Scientist: What surface does this nanobody cover on its target, a HigA family addiction module antidote protein from Bacteroidota?

Colleague: A patch of helices and adjoining loops, where hydrophobic side chains lie among charged ones. Every structure and outcome here is computed, and none has been checked by experiment.

Scientist: I'll number each chain sequentially, without an antibody scheme.

The target is: MSTYKVIGNDGRELRPAFPTHPGEVLEMELEARELKKSSFAMDLRMYPSHFSDILKGRRGISAAIALKLEKALGIDAAFWLRMQMDYDLAIERQKLVEA

The starting nanobody is: EVQLVESGGGLVQAGGSLRLSCAASGFLSNRYTNYWYRQAPGKEREWVAAITPAGYTMYADSVKGRFTISRDNSKNTVYLQMNSLKPEDTAVYYCNVREMSLGRPSSAYWGQGTQVTVSS

The first step swaps M100A and L102R into CDR3. What happens?

Colleague: The model finds the pair more likely to bind, so both stay. The pose shifts. Where Met100 only grazed the target, Ala100 rests against its Leu73, while position 102 trades contact with the target's Ala72 for a brush with Leu35. The smaller residue may let the loop settle, but neither swap can take sole credit.

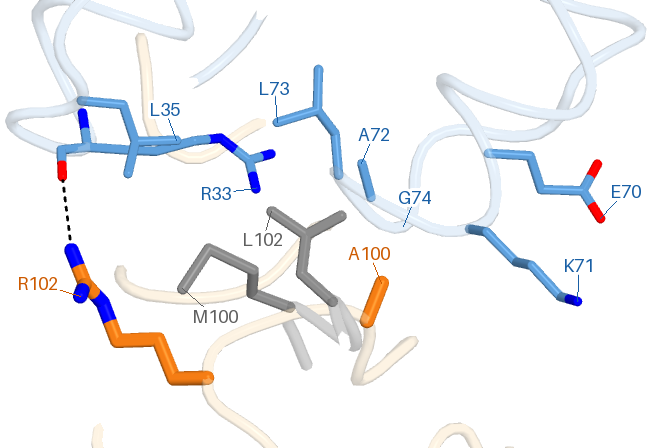
M100A and L102R near the target's Leu35, Ala72 and Leu73, with old side chains gray, new ones orange and target residues blue. Only one of the repeated predictions is pictured each time, with dashes for its possible hydrogen bonds; the discussion ignores those that don't recur across predictions.

Scientist: What about T52H, in CDR2?

Colleague: Predicted binding becomes far less likely. Thr52 hydrogen-bonds to the target's Glu29 and lies against Ile75. With histidine, the model cannot place the nanobody reliably, perhaps because the ring is too large for that spot.

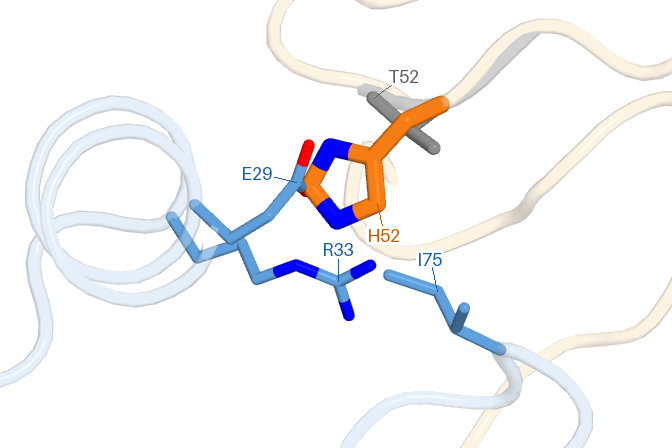
T52H laid onto the earlier pose, beside the target's Glu29, Arg33 and Ile75.

Scientist: And Y35S in CDR1 with R98G in CDR3?

Colleague: Far less likely to bind, by the model. Tyr35 hydrogen-bonds to the target's backbone at Gly74 and Asp76 and leans on Phe79, while Arg98 forms a salt bridge with Asp76. Serine and glycine presumably lack the reach, and no dependable pose remains.

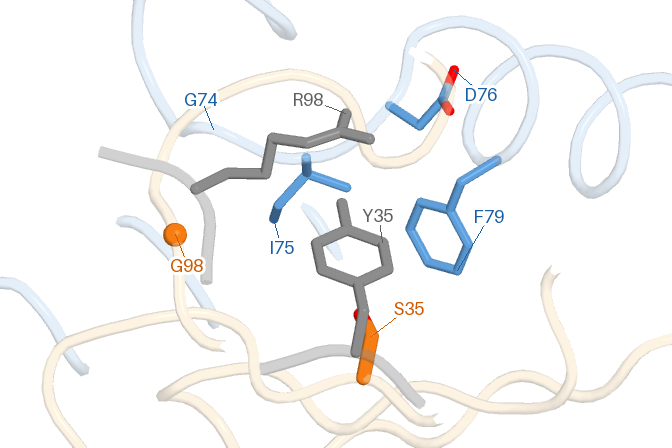
Y35S and R98G with the target's Gly74, Asp76 and Phe79.

Scientist: Next, T52R and Y56F, both in CDR2?

Colleague: The predicted chance of binding falls sharply, and the pose is uncertain. Arginine might seem a partner for the target's Glu29, but it is much longer than threonine. Phenylalanine keeps the ring that Tyr56 sets against the target's Val25 and Met83. I suspect crowding at 52, though the swaps aren't separated.

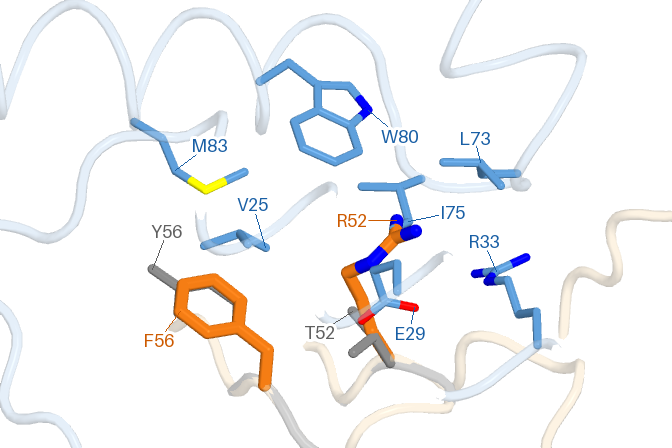
T52R and Y56F laid onto the earlier pose, near the target's Val25, Glu29 and Met83.

Scientist: How does A54Y fare, in the same loop?

Colleague: The model rates it much less likely to bind. Ala54 nestles against the target's Met28 and Glu29, its backbone hydrogen-bonding to Glu29. Tyrosine yields no trustworthy pose, suggesting that this close approach leaves little room.

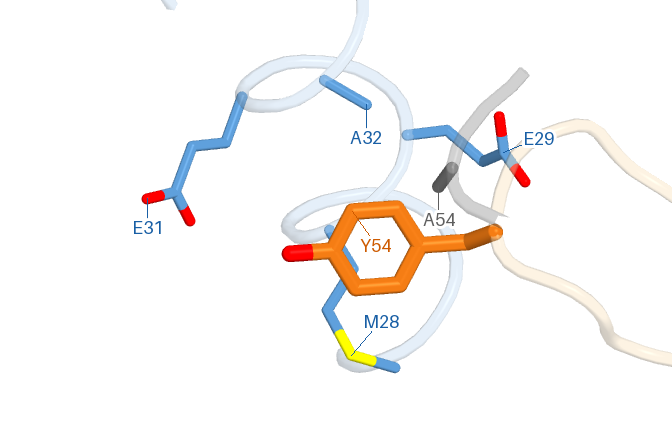
A54Y beside the target's Met28, Glu29 and Ala32.

Scientist: And next door, P53S?

Colleague: That is more likely to bind in the model and joins the best design so far. Ser53 keeps proline's contact with the target's Arg33 and adds a backbone hydrogen bond to Glu29. Removing proline frees a backbone NH and loosens the loop, and either could help.

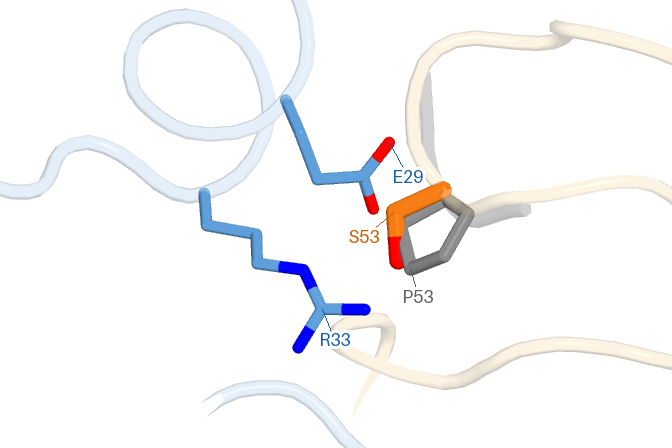
P53S with the target's Glu29 and Arg33.

Scientist: Suppose we combine A54S and R102K?

Colleague: Binding is predicted to be far less likely, with no settled pose. Serine adds a hydroxyl at Ala54's snug contact. Lysine keeps the charge but alters the reach of Arg102, which now forms a salt bridge with the target's Asp43. This step cannot tell us which matters.

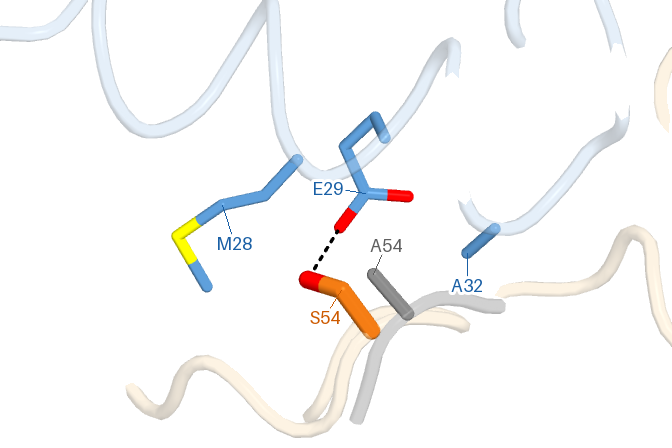
A54S near the target's Met28, Glu29 and Ala32.

Scientist: What does Y56E do?

Colleague: It makes binding much less likely, by the model, which finds no convincing placement. The ring covering the target's Val25 and Met83 becomes a carboxylate, probably a poor match for a hydrophobic patch with acidic neighbors.

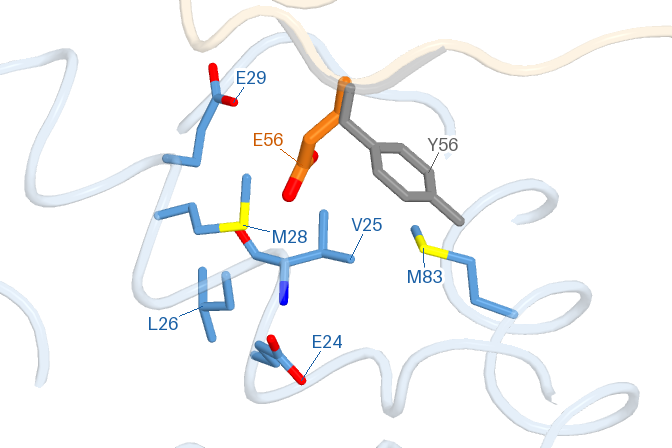
Y56E laid onto the earlier pose, near the target's Val25, Glu29 and Met83.

Scientist: Then T52G with Y59F, also in CDR2?

Colleague: Less likely to bind, the model says. Glycine loses the hydrogen bond to the target's Glu29 and the contact with Ile75, while position 59 was hardly engaged anyway. The nanobody gains contacts with the target's Arg33, but its framework Asp61 loses a salt bridge to Arg82. Threonine may offer both the size and the hydroxyl this spot suits, though Y59F could contribute.

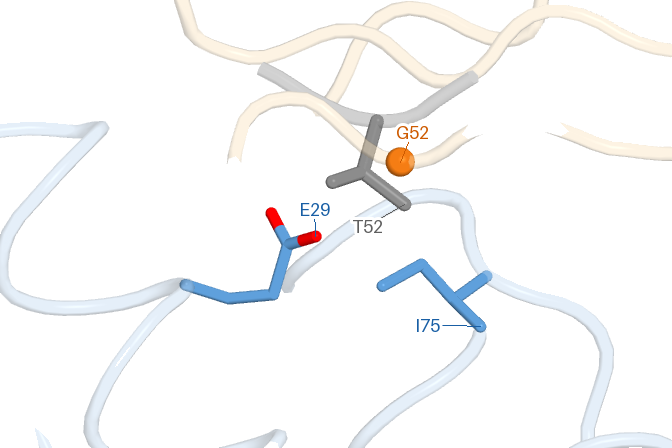
T52G with the target's Glu29 and Ile75.

Scientist: What about S53I?

Colleague: The predicted likelihood of binding is about the same, so serine stays. Isoleucine still meets the target's Arg33, but the backbone bond to Glu29 goes, as does the hold of the nanobody's Tyr35 on Asp76. Perhaps being rid of proline matters more than that bond.

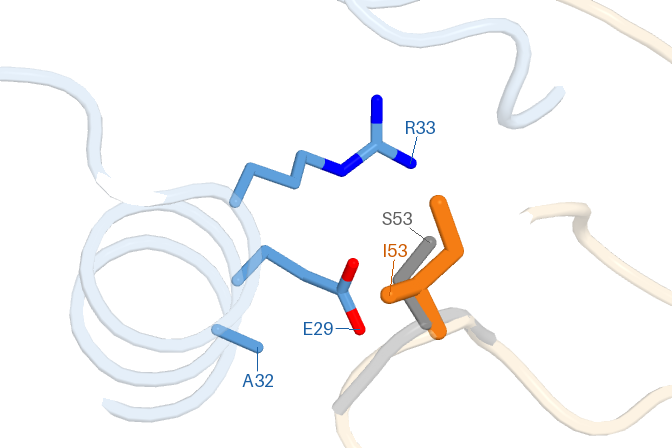
S53I near the target's Glu29, Ala32 and Arg33.

Scientist: Over in CDR1, how about T33E?

Colleague: By the model, it is less likely to bind. The nanobody's Thr33 only skims the target. Glutamate gains a salt bridge with the target's Arg33 but sits near Glu29, and the nanobody's Tyr35 slips off Asp76. Repulsion and disturbed packing may outweigh the new pairing.

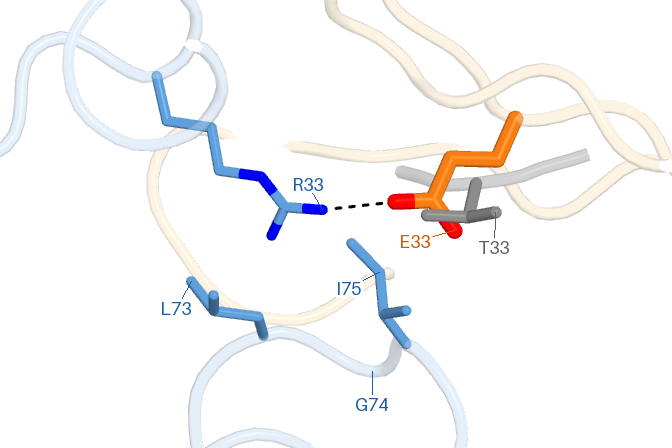
T33E with the target's Arg33, Leu73, Gly74 and Ile75.

Scientist: And R31E, in that same loop?

Colleague: The computed odds of binding drop. Arg31 lies along the target's Arg33 and hydrogen-bonds to its backbone. With glutamate the pose shifts, and position 31 bonds backbone to backbone with the target's Ala17 instead. The nanobody's Tyr35 and Trp47 leave Phe79, although Tyr56 reaches it. Arginine may help hold the original orientation.

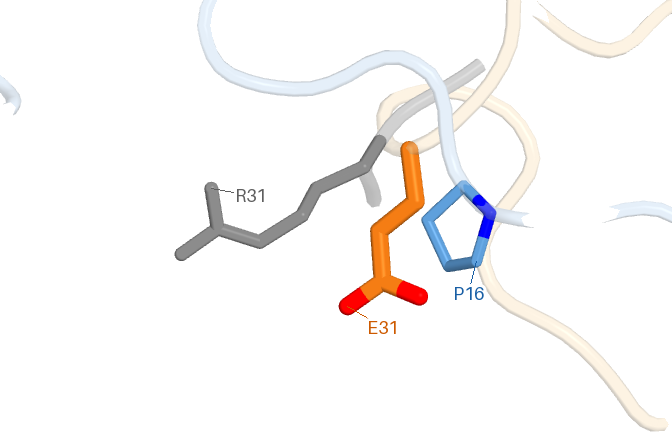
R31E near the target's Pro16, with the old binder laid onto the new pose.

Scientist: Back in CDR3, what comes of G103Y?

Colleague: A design more likely to bind, by the model, and we keep it. Neither glycine nor tyrosine makes lasting contact with the target, yet the nanobody's Asn30 and Arg31 gain contacts with the target's Arg33. The effect seems indirect, and the contacts don't reveal how it arises.

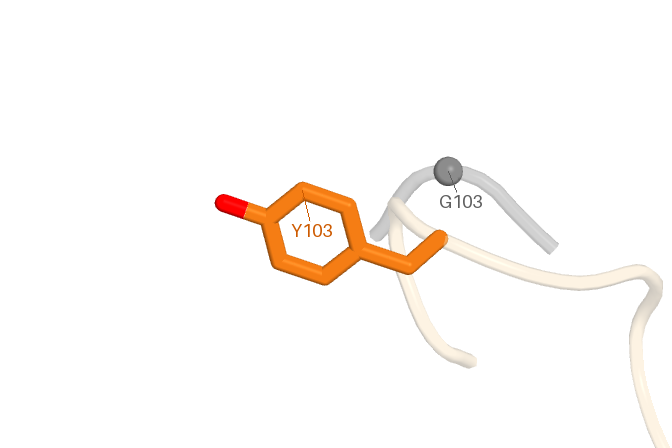
G103Y, with no target residue close enough to be drawn.

Scientist: Now Y32N in CDR1 and S101G in CDR3?

Colleague: Together they are predicted to make binding more likely, and both carry forward. Position 32 only brushes the target's Arg33 before and after, and 101 stays clear. Meanwhile the nanobody's Arg31 gains a hydrogen bond to the Arg33 backbone and contact with the target's Leu35. The loops may sit better, though I can't say which swap is responsible.

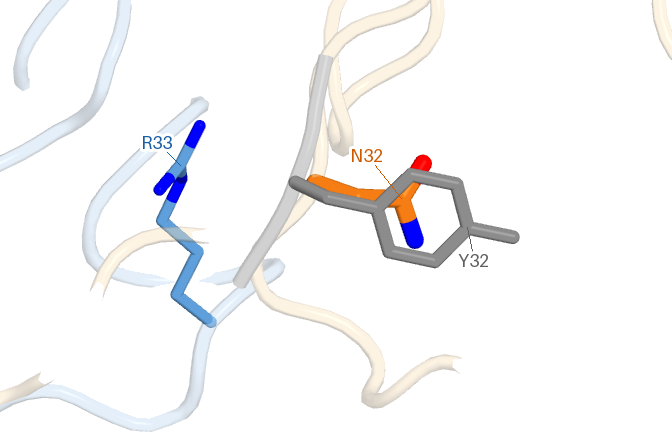
Y32N beside the target's Arg33.

Scientist: What happens with T33Y?

Colleague: The model judges it far less likely to bind. The nanobody's Thr33 now hydrogen-bonds to the target's Arg33 and touches Ile75. Tyrosine keeps Ile75 and reaches Phe79, but loses that bond. The pose shifts, taking the nanobody's Asn30 off the target's Ala32 backbone and Arg31 off Leu35. Like glutamate, it may be too large.

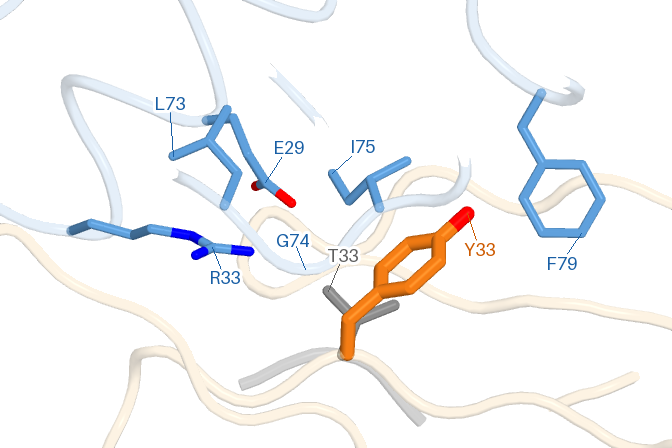
T33Y with the target's Arg33, Ile75 and Phe79.

Scientist: And T33L together with Y56E?

Colleague: Again far less likely to bind, in the prediction, and without a reliable pose. Leucine lacks threonine's hydroxyl, and glutamate removes the ring from the target's Val25 and Met83. Y56E alone had this effect earlier, so we learn little about leucine.

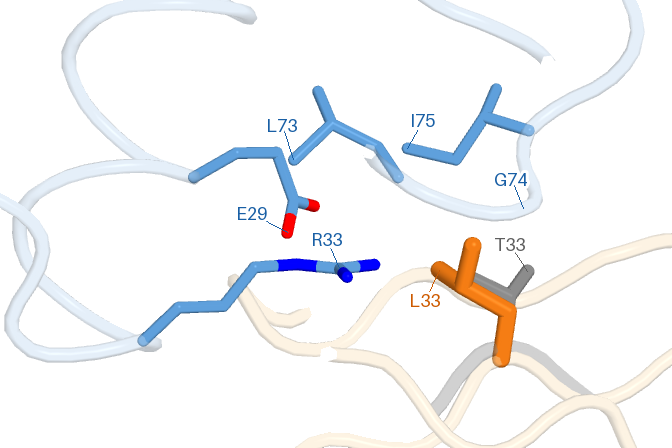
T33L laid onto the earlier pose, near the target's Glu29, Arg33 and Ile75.

Scientist: How does R98Y do?

Colleague: Modelled binding becomes much less likely. Tyrosine touches the target's Gly74 but cannot replace the salt bridge to Asp76. The nanobody's Thr33 gains a hydrogen bond to the target's backbone, while Arg31 and Ser106 lose theirs. The missing positive charge is the likeliest cause.

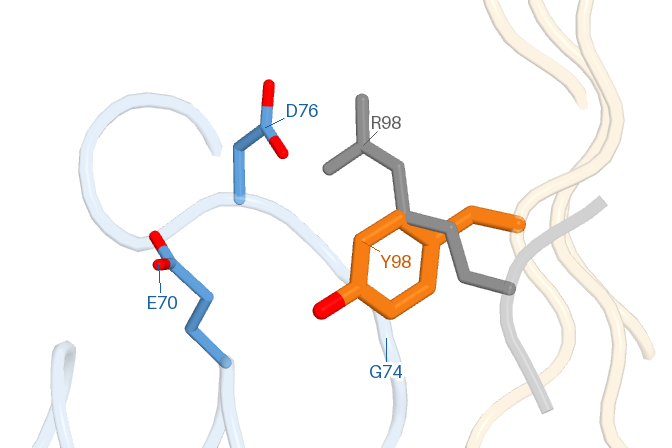
R98Y with the target's Glu70, Gly74 and Asp76.

Scientist: What about M58F in CDR2, plus R98H?

Colleague: That pair is far less likely to bind, according to the model. The pose shifts, and Phe58 extends methionine's contact with the target's Phe79 to Met83, which the nanobody's Tyr56 leaves. Histidine, shorter and mostly neutral, touches the target's Gly74 without bridging to Asp76. That echoes R98Y, so M58F isn't necessarily at fault.

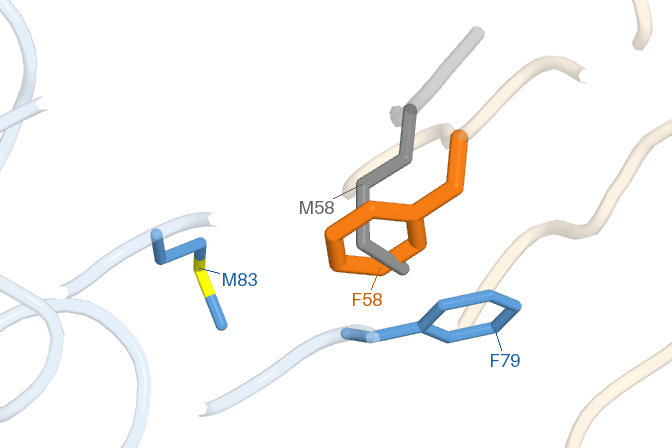
M58F beside the target's Phe79 and Met83.

Scientist: And R102K by itself?

Colleague: About as likely to bind as before, by the model, so arginine stays. Arg102 now only grazes the target's Asp43, and lysine makes no stable contact. This points toward A54S in the earlier pair, although the surrounding design has changed.

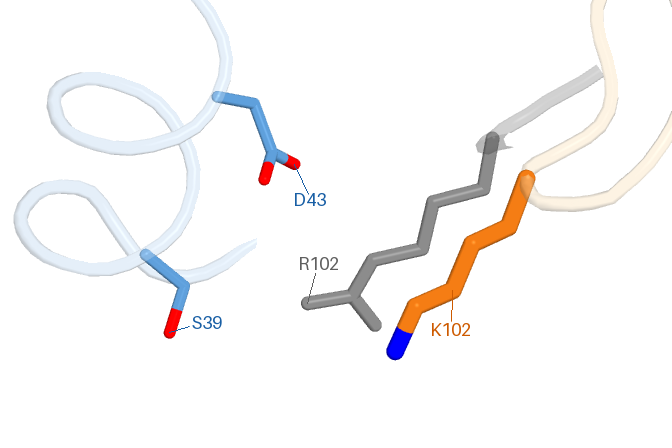
R102K near the target's Ser39 and Asp43.

Scientist: Which design comes out best overall?

Colleague: The one carrying Y32N, P53S, M100A, S101G, L102R and G103Y. It is predicted to be far more likely to bind than the start, with a confidently modelled interface.

Its sequence is: EVQLVESGGGLVQAGGSLRLSCAASGFLSNRNTNYWYRQAPGKEREWVAAITSAGYTMYADSVKGRFTISRDNSKNTVYLQMNSLKPEDTAVYYCNVREAGRYRPSSAYWGQGTQVTVSS

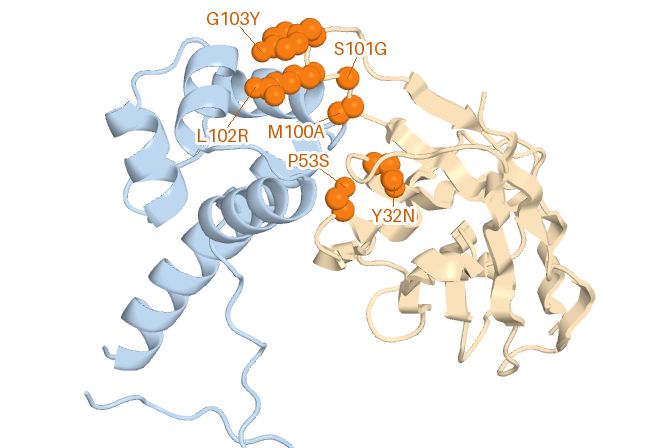
The final complex, with the target pale blue, the binder pale orange and side chains that differ from the start as orange spheres.

Scientist: So what does this target want from a binder?

Colleague: The predictions favor aromatic and hydrophobic cover: the nanobody's Tyr35, Trp47 and Met58 on the target's Phe79, and Tyr56 on Val25 and Met83. They favor Arg98 opposite the target's Asp76, with Tyr35 bonding to the neighboring backbone, and they retain the bridge from Asp61 to the target's Arg82.

Around the target's Glu29 and Arg33, they prefer compact threonines at nanobody positions 33 and 52, alanine at 54, serine or isoleucine at 53, and arginine at 31 reaching the target's backbone. Ala100 fits against the target's Leu73, and nearby loop residues can matter without touching the target. The predictions argue against bulk at nanobody positions 33, 52 and 54, glutamate at 31, 33 or 56, and giving up the positive charge at 98.